# Fitting a nanobody to a secreted Puccinia protein

How does a binder grip a surface built largely of loops, where aromatic rings lie among small polar side chains and scattered charges? Covering the rings can release ordered water, but any polar group buried along the way needs a new partner. That is the problem posed by this site on a secreted protein from Puccinia, a genus of rust fungi.

Target sequence: MQFLGISKGSLVVSMYLIVACTANTPYFECSTYPYCVTKDISVSPMKYNFLWATPTLATDTWTCNGALLHACCVHPTGFLNARKHKRPLILDSNQFYNTFQCTEV

Starting nanobody sequence: EVQLVESGGGLVQPGGSLRLSCTASGMIFSRKIMGWYRQAPGNQRELAATISRSGITGYADSVKGRFTISRDKNTVYLQMNSLKPEDTAVYYCHLDDLTERDPDSGYWGQGTQVTVSS

The two are predicted to dock like this:
């Protein structure tokens, strides 16, 4: 394969970085209530901390910063109310899976 | 400006039925979830039912099996069967705009009174 000067080296690295960024960018589909979450496995029962999901240009498609987990919930979790009152929303596993019918996607 | 117009509330005997409707109008771009919340006197507003743009429904435990939510484009319906006095409340139509990072985002109707009494 021929290397073009700065453009070849930069192009290959840029193509890898672009592909790696898009391949590793955590996009997910959710037609209900989307969230980004972290898990706290240091406590029992395990807890999910809820964060904003960022919308994309595509309908029902979302992304999270970094290595945050993706959640899609059938029921609203009270997240907006918690944010309005400047409180974190933290759910345990029973609330996550059963009460609000959330899944990791 | 987005407007939500509710109708169908009223007085009904226990065991009766009502059908609420809500039509969303105005500049509505990419609406995700519509639904019904209710508020009895002295209580906080609570979820009754939701429906996504794709037709996925959610119900509060207190109404499961008695209420059915459905949607036709920008109109959402709530069929309420086997009504109980505990269902007495103001019912609010809600349109949830999940693309906003504002806790006060979304749109509410003015509410329609449902009274279940003999």
């Amino acid at each position: 394969m021929q290397f073009l000067g700065i453009s070849k080296g930069s192009l290959v690295v840029s193509m890898y970085l672009i592909v790696a960024c898009t391949a590793n960018t955590p996009y997910f589909e959710c037609s209900t209530y989307p969230y980004c979450v972290t898990k706290d496995i240091s406590v029992s029962p395990m807890k999910y901390n809820f964060l904003w999901a960022t919308p994309t240009l595509a309908t029902d498609t979302w992304t999270c910063n970094g290595a945050l987990l993706h959640a899609c919930c059938v029921h609203p979790t009270g997240f907006l109310n918690a944010r309005k009152h400047k409180r974190p929303l933290i759910l345990d596993s029973n609330q996550f899976y059963n009460t609000f019918q959330c899944t990791e996607v | 400006e987005v407007q939500l117009v509710e109708s169908g509330g009223g007085l009904v005997q226990p065991g009766g039925s009502l059908r609420l409707s809500c039509t969303a109008s105005g500049m509505i771009f990419s609406r995700k979830i519509m639904g019904w919340y209710r508020q009895a006197p002295g209580n906080q507003r609570e979820l009754a039912a939701t429906i996504s743009r794709s037709g996925i429904t959610g119900y509060a435990d207190s109404v499961k099996g008695r209420f059915t939510i459905s949607r036709d484009k920008n109109t959402v319906y709530l069929q309420m069967n086997s009504l109980k006095p505990e269902d007495t409340a103001v019912y609010y139509c809600h349109l949830d705009d999940l693309t906003e990072r504002d806790p006060d985002s979304g749109y509410w109707g003015q509410g329609t009174q449902v009274t279940v009494s003999s």

All structures and binding effects described here come from computation, and none from measurement. Residues are numbered sequentially along each chain, without an antibody numbering scheme. Each trial makes one substitution in the working design, the best binder so far. At the outset that is the starting nanobody, which has no reliably modelled position on the target.

## Across the binding loops: CDR1, CDR2 and CDR3

Trial 1 changes Ser52 to Glu in CDR2, and the variant is predicted to engage the target less tightly than the working design. A small hydroxyl gives way to a longer, negatively charged side chain. Neither version docks convincingly, so no particular contact can be blamed.

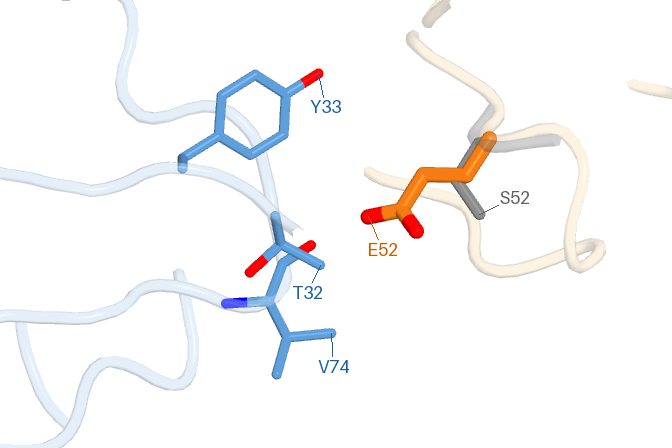
Ser52 to Glu near target Thr32, Tyr33 and Val74, with the old binder laid onto the new pose, the old side chain gray, the new one orange and target residues blue. Here and below, any dashes link polar atoms that lie close in one sampled model; some don't hold up in repeat predictions, and the text doesn't count them.

Trial 2 takes Ile33 to Trp in CDR1, which lowers predicted binding. Tryptophan offers more nonpolar surface but needs much more room. With the docking uncertain before and after, crowding is only a guess.

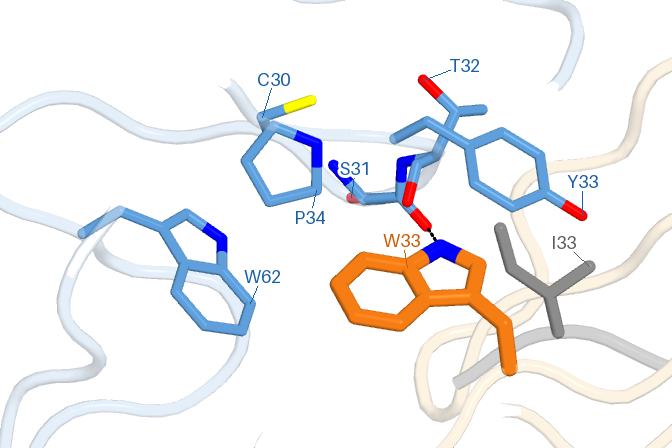
Ile33 to Trp, with target Ser31, Thr32, Tyr33 and Trp62.

In trial 3, Leu98 to Gln in CDR3 impairs modelled binding. The new amide is polar and costs more to remove from water than leucine's hydrocarbon. That could matter, though neither model places the binder reliably.

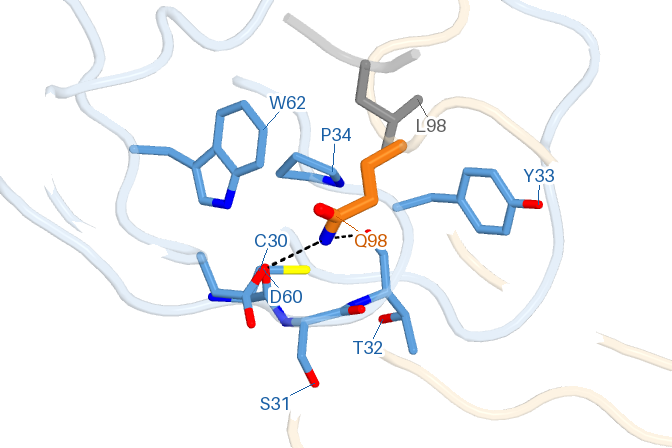
Leu98 to Gln, with target Thr32, Tyr33, Asp60 and Trp62.

Trial 4 changes Asp96 to Ile, also in CDR3, and predicted binding trails that of the working design. Trading a charge for a branched hydrocarbon leaves the binding mode unresolved, so there are no contacts to explain the loss.

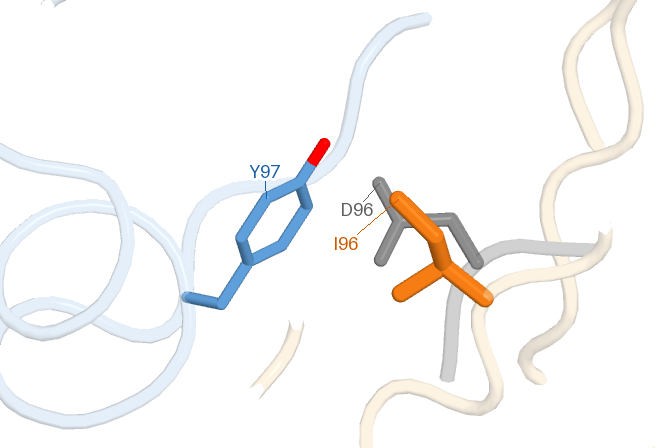
Asp96 to Ile near target Tyr97, with the old binder laid onto the new pose.

After Ile56 to Leu in CDR2, trial 5, computed affinity is reduced. These isomers differ in where the side chain branches, which suggests that shape matters, but neither yields a trustworthy complex.

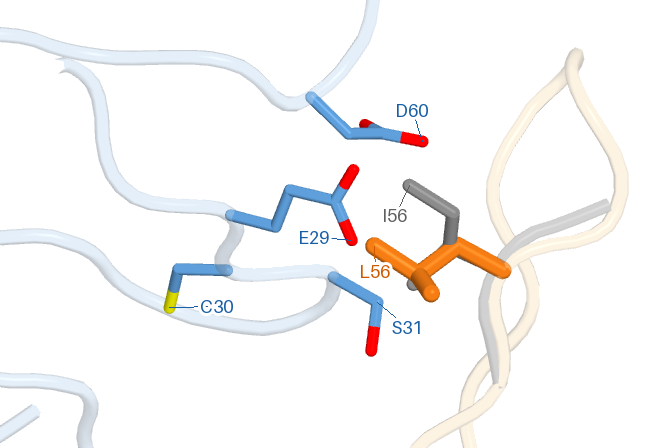
Ile56 to Leu near target Glu29, Cys30, Ser31 and Asp60, with the old binder laid onto the new pose.

Trial 6 returns to CDR1 with Ile33 to Leu, and this binder is expected to hold the target less tightly. The docking stays uncertain. Since leucine is no larger than isoleucine, bulk alone cannot explain why both it and tryptophan fall short; isoleucine's branching next to the backbone may suit the position.

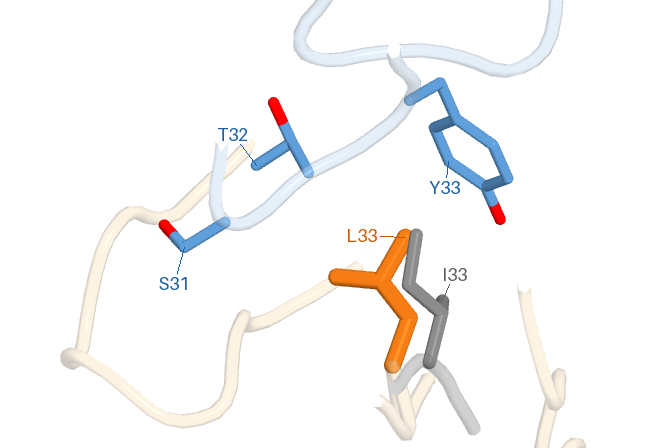
Ile33 to Leu, with target Ser31, Thr32 and Tyr33.

Trial 7 changes Leu98 to Thr in CDR3, lowering predicted binding. Again there is no dependable interface to inspect. Threonine and glutamine are both more polar than leucine, so a preference for hydrocarbon would fit both results.

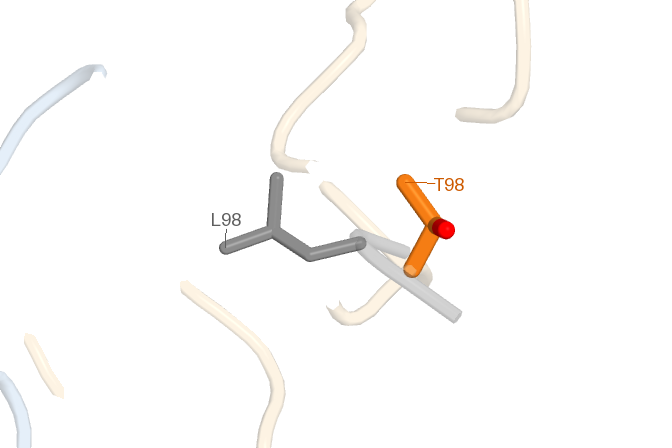
Leu98 to Thr, with the old binder laid onto the new pose and no target residue close enough to draw.

In trial 8, Lys32 to Tyr in CDR1 greatly improves predicted binding, and the variant becomes the working design. The binder now takes up a defined position, yet Tyr32 itself has no persistent contact with the target. The benefit may be indirect: a ring in place of a flexible, charged chain could steady CDR1 and help present its neighbours.

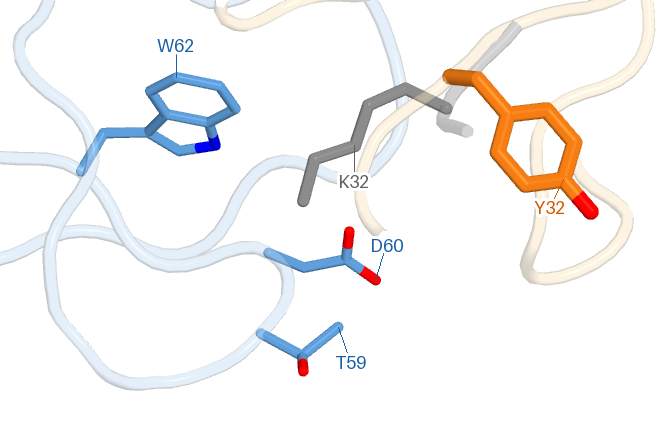
Lys32 to Tyr, with target Thr59, Asp60 and Trp62.

## The flank of CDR2 and the CDR3 loop

Trial 9 changes Thr57 to Ile in CDR2, and modelled binding falls behind that of the working design. Both side chains only graze target Val74, so the extra hydrocarbon finds little to cover. Elsewhere, binder Ser52 loses its hydrogen bond to target Ser31, and binder Thr99 leaves target Pro55. A peripheral substitution can apparently shift how the whole binder sits.

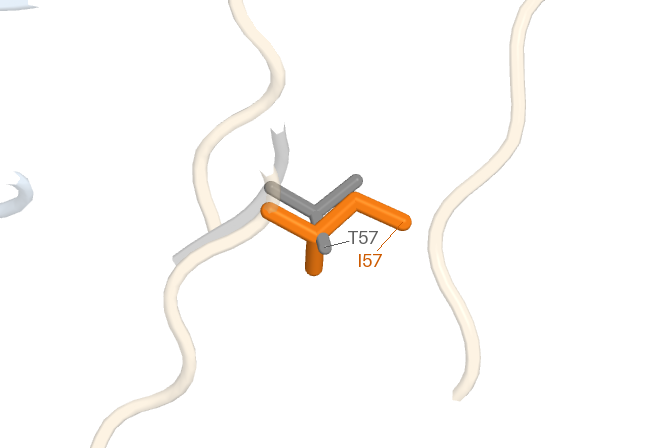
Thr57 to Ile, with no target residue close enough to draw.

With Thr99 to Tyr in CDR3, trial 10, predicted affinity drops sharply. Threonine rests against target Pro55, whereas the tyrosine variant has no reliable docking at all. Aromatic rings often stack well on proline, but this spot probably has room only for something compact.

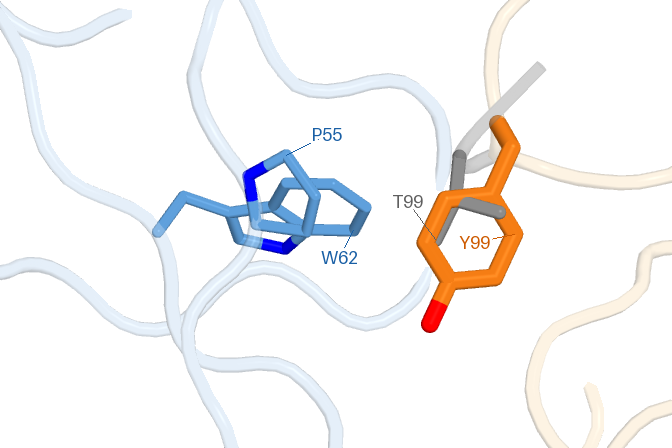
Thr99 to Tyr, with target Pro55 and Trp62.

Trial 11 takes Ser105 to Gly in CDR3, giving a binder predicted to grip less tightly. Neither residue keeps a contact with the target, yet binder Asp96 stops packing against target Tyr33, and binder Thr99 against target Pro55. Glycine frees the backbone, and a looser loop could account for both losses.

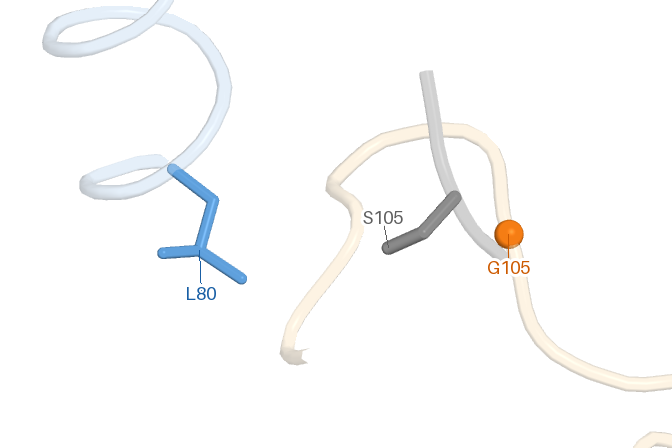
Ser105 to Gly, with target Leu80.

In trial 12, Gly58 to Asp in CDR2 lowers computed binding by a wide margin. The glycine brushes target Val74 and His75; with aspartate, the defined binding mode disappears. A charged side chain may not fit where the backbone passes so close, or the loop may need a conformation that glycine adopts more easily.

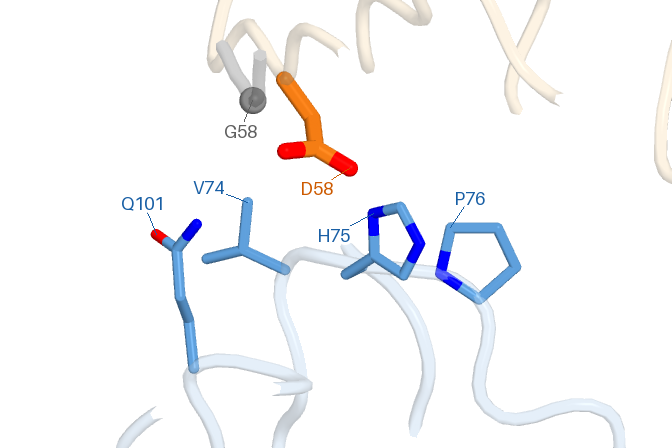
Gly58 to Asp, with target Val74, His75, Pro76 and Gln101.

## CDR1 and CDR2 opposite target Ser31 and Asp60

Trial 13 changes Arg31 to Glu in CDR1, which severely impairs predicted binding. The arginine lies against target Pro55 and Trp62 and hydrogen-bonds to the backbone of target Thr56, Ala58 and Thr61. The glutamate variant cannot be placed with confidence. Arginine's long chain and hydrogen-bond donors suit a loop presenting carbonyl oxygens, while glutamate is shorter, cannot donate those bonds and would likely be repelled.

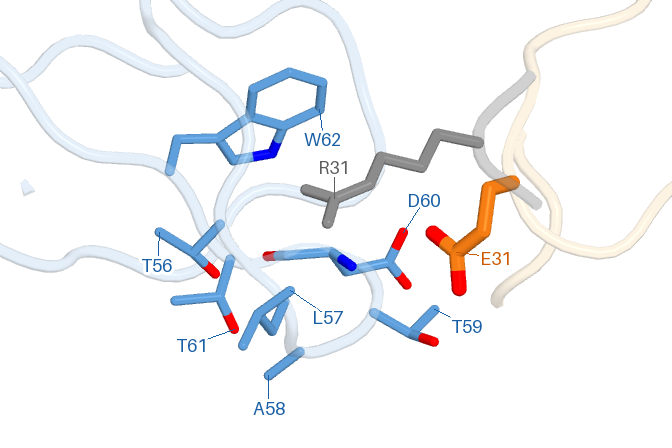
Arg31 to Glu near target Thr56, Ala58, Asp60, Thr61 and Trp62, with the variant laid onto the earlier design's pose.

Trial 14 changes Ser54 to Arg in CDR2, and predicted binding far surpasses that of the working design, so Arg54 joins Tyr32 from here on. The serine's hydrogen bond to target Ser31 is replaced by packing against that same residue, and binder Thr99 gains contact with target Trp62. A positive charge plausibly suits the neighbourhood of target Asp60, and the binder may also sit more snugly.

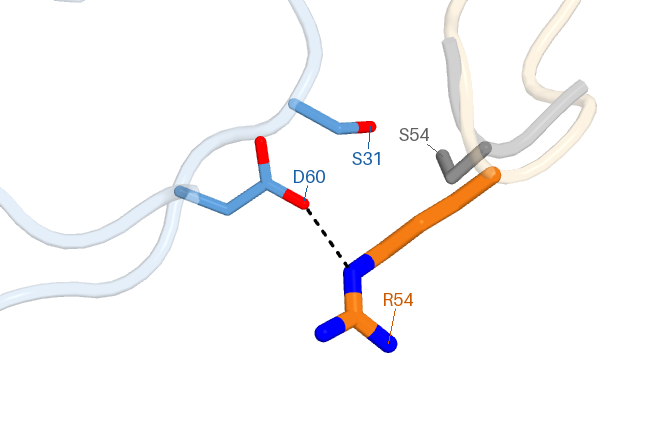
Ser54 to Arg, with target Ser31 and Asp60.

After Ser52 to Asp in CDR2, trial 15, computed affinity is greatly reduced. Aspartate keeps the serine's hydrogen bond and packing with target Ser31 and adds contact with target Thr32. Binder Arg54 also comes against target Glu29 and Asp60, although binder Thr99 loses target Trp62. Added contacts need not mean a better interface: the cost of partly burying a carboxylate near an acidic patch may outweigh them, which would also fit the earlier glutamate result here.

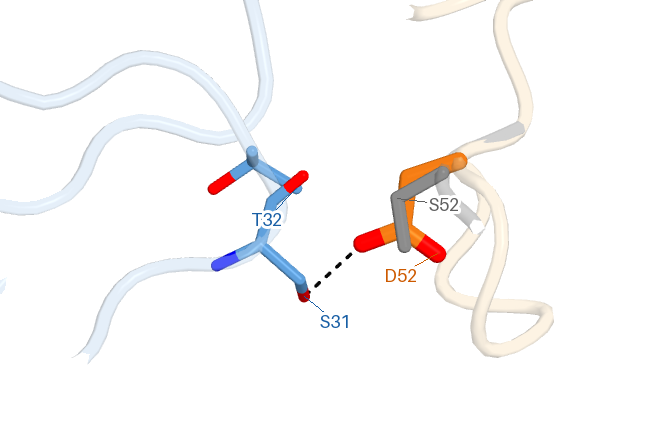
Ser52 to Asp, with target Ser31 and Thr32.

## CDR3 and the far end of CDR2

Trial 16 changes Asp96 to Phe in CDR3, and this binder is predicted to engage the target more tightly, so it becomes the working design. Aspartate packs against and hydrogen-bonds to target Tyr33; phenylalanine instead meets target Leu80, a helix residue. Nonpolar packing seems to repay the lost hydrogen bond. Isoleucine did not help here in trial 4, so the ring's reach may matter, though that trial also lacked Tyr32 and Arg54.

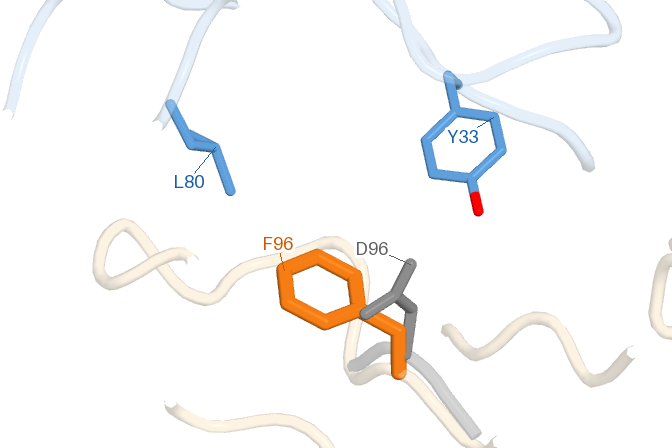
Asp96 to Phe, with target Tyr33 and Leu80.

In trial 17, Glu100 to Asp in CDR3 keeps predicted binding about steady, and Glu100 stays. Either acid makes only glancing contact with target Leu80. Shortening the side chain while keeping its charge probably changes little at the edge of an interface.

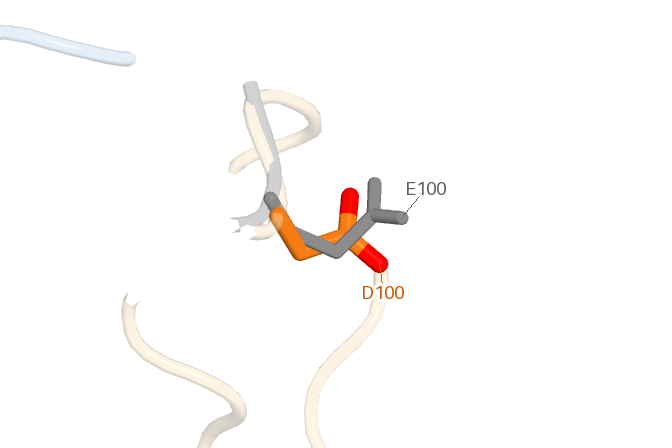
Glu100 to Asp, with no target residue close enough to draw.

Trial 18 takes Tyr59 to Pro in CDR2, which hardly moves modelled binding and is not carried forward. Both residues just skim target His75, while the variant adds a hydrogen bond from the backbone of binder Gly58 to that histidine. The new bond brings no clear gain, perhaps because it only replaces one to water.

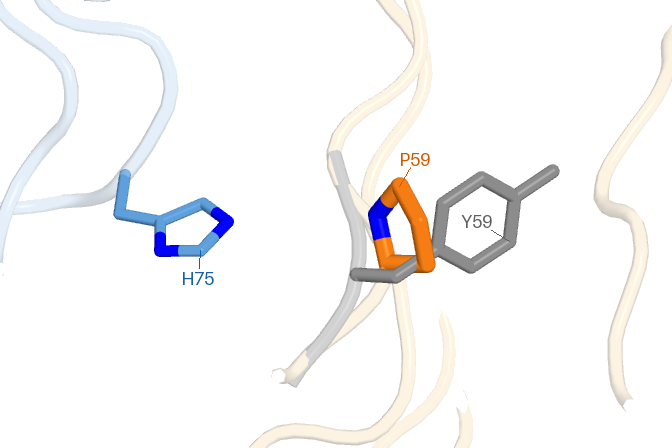
Tyr59 to Pro, with target His75.

Trial 19 changes Arg101 to Pro in CDR3, and predicted binding trails that of the working design. Both residues pack against target Trp52, so the contacts alone do not explain the difference. Arginine may interact more favorably with the aromatic face through its positive charge, or proline may strain the loop.

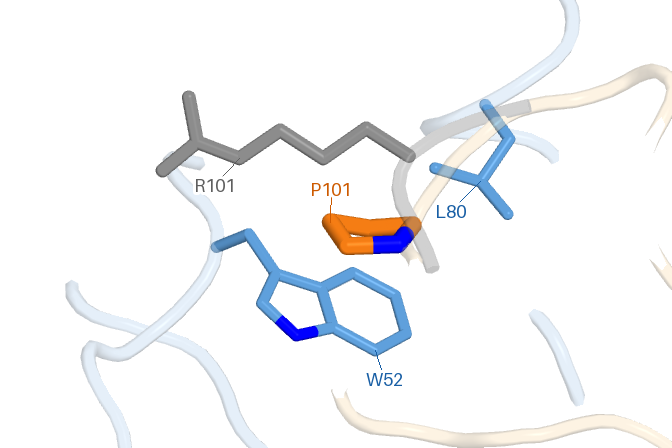
Arg101 to Pro, with target Trp52 and Leu80.

## The assembled interface

The best design overall carries Lys32 to Tyr, Ser54 to Arg and Asp96 to Phe. It is predicted to bind far better than the starting nanobody, and its interface is modelled with confidence.

Final nanobody sequence: EVQLVESGGGLVQPGGSLRLSCTASGMIFSRYIMGWYRQAPGNQRELAATISRRGITGYADSVKGRFTISRDKNTVYLQMNSLKPEDTAVYYCHLFDLTERDPDSGYWGQGTQVTVSS

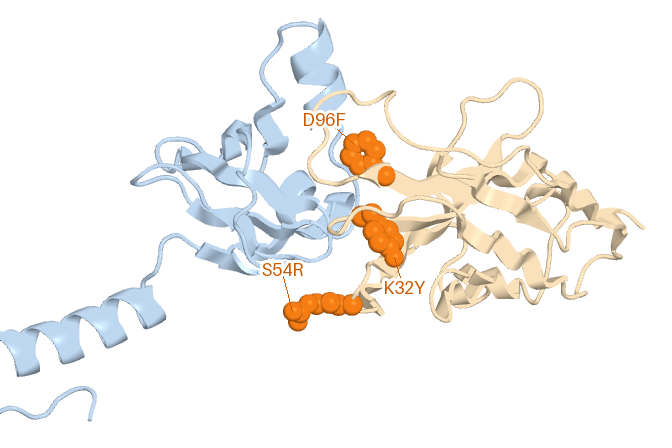
The whole final complex, with the target pale blue, the binder pale orange and the side chains that differ from the start as orange spheres.

## What this target wants from a binder

The predictions favor arginine facing the target's loop around Asp60. Binder Arg31 supplies hydrogen bonds to the backbone there while packing against target Pro55 and Trp62. In the final model, binder Arg53 and Arg54 both form salt bridges with target Asp60. Beside them, a small, neutral Ser52 on the binder suits target Ser31.

They also favor well-fitted nonpolar side chains over the target's Thr32 and Tyr33. Binder Ile33 and Leu98 cover both, with Leu98 extending to target Trp62, and binder Ile56 adds to the packing on Thr32. A compact binder Thr99 fits against target Pro55 and Trp62, and binder Arg101 lies on target Trp52. Tyrosine at binder position 32 appears to help without a lasting contact of its own.

At the target's helix, the models favor a phenylalanine at binder position 96 against Leu80. Binder Pro103 rests on target Leu80, Asn81 and Lys84, and binder Asp104 pairs with that lysine, while the binder's framework Leu47 meets target His75. Those last positions, like Arg53, were never varied, so their importance is inferred from structure alone.

The predictions argue against acids at binder positions 31, 52 and 58, a bulky ring at 99, polar replacements for Leu98, reshaping the isoleucines at 33 and 56, isoleucine at 57, proline at 101 and glycine at 105. Binder positions 59 and 100 tolerate the substitutions tried. Overall, the models favor positive charge toward the target's acidic loop and closely fitted packing on its nonpolar surfaces, presented by loops that hold their shape.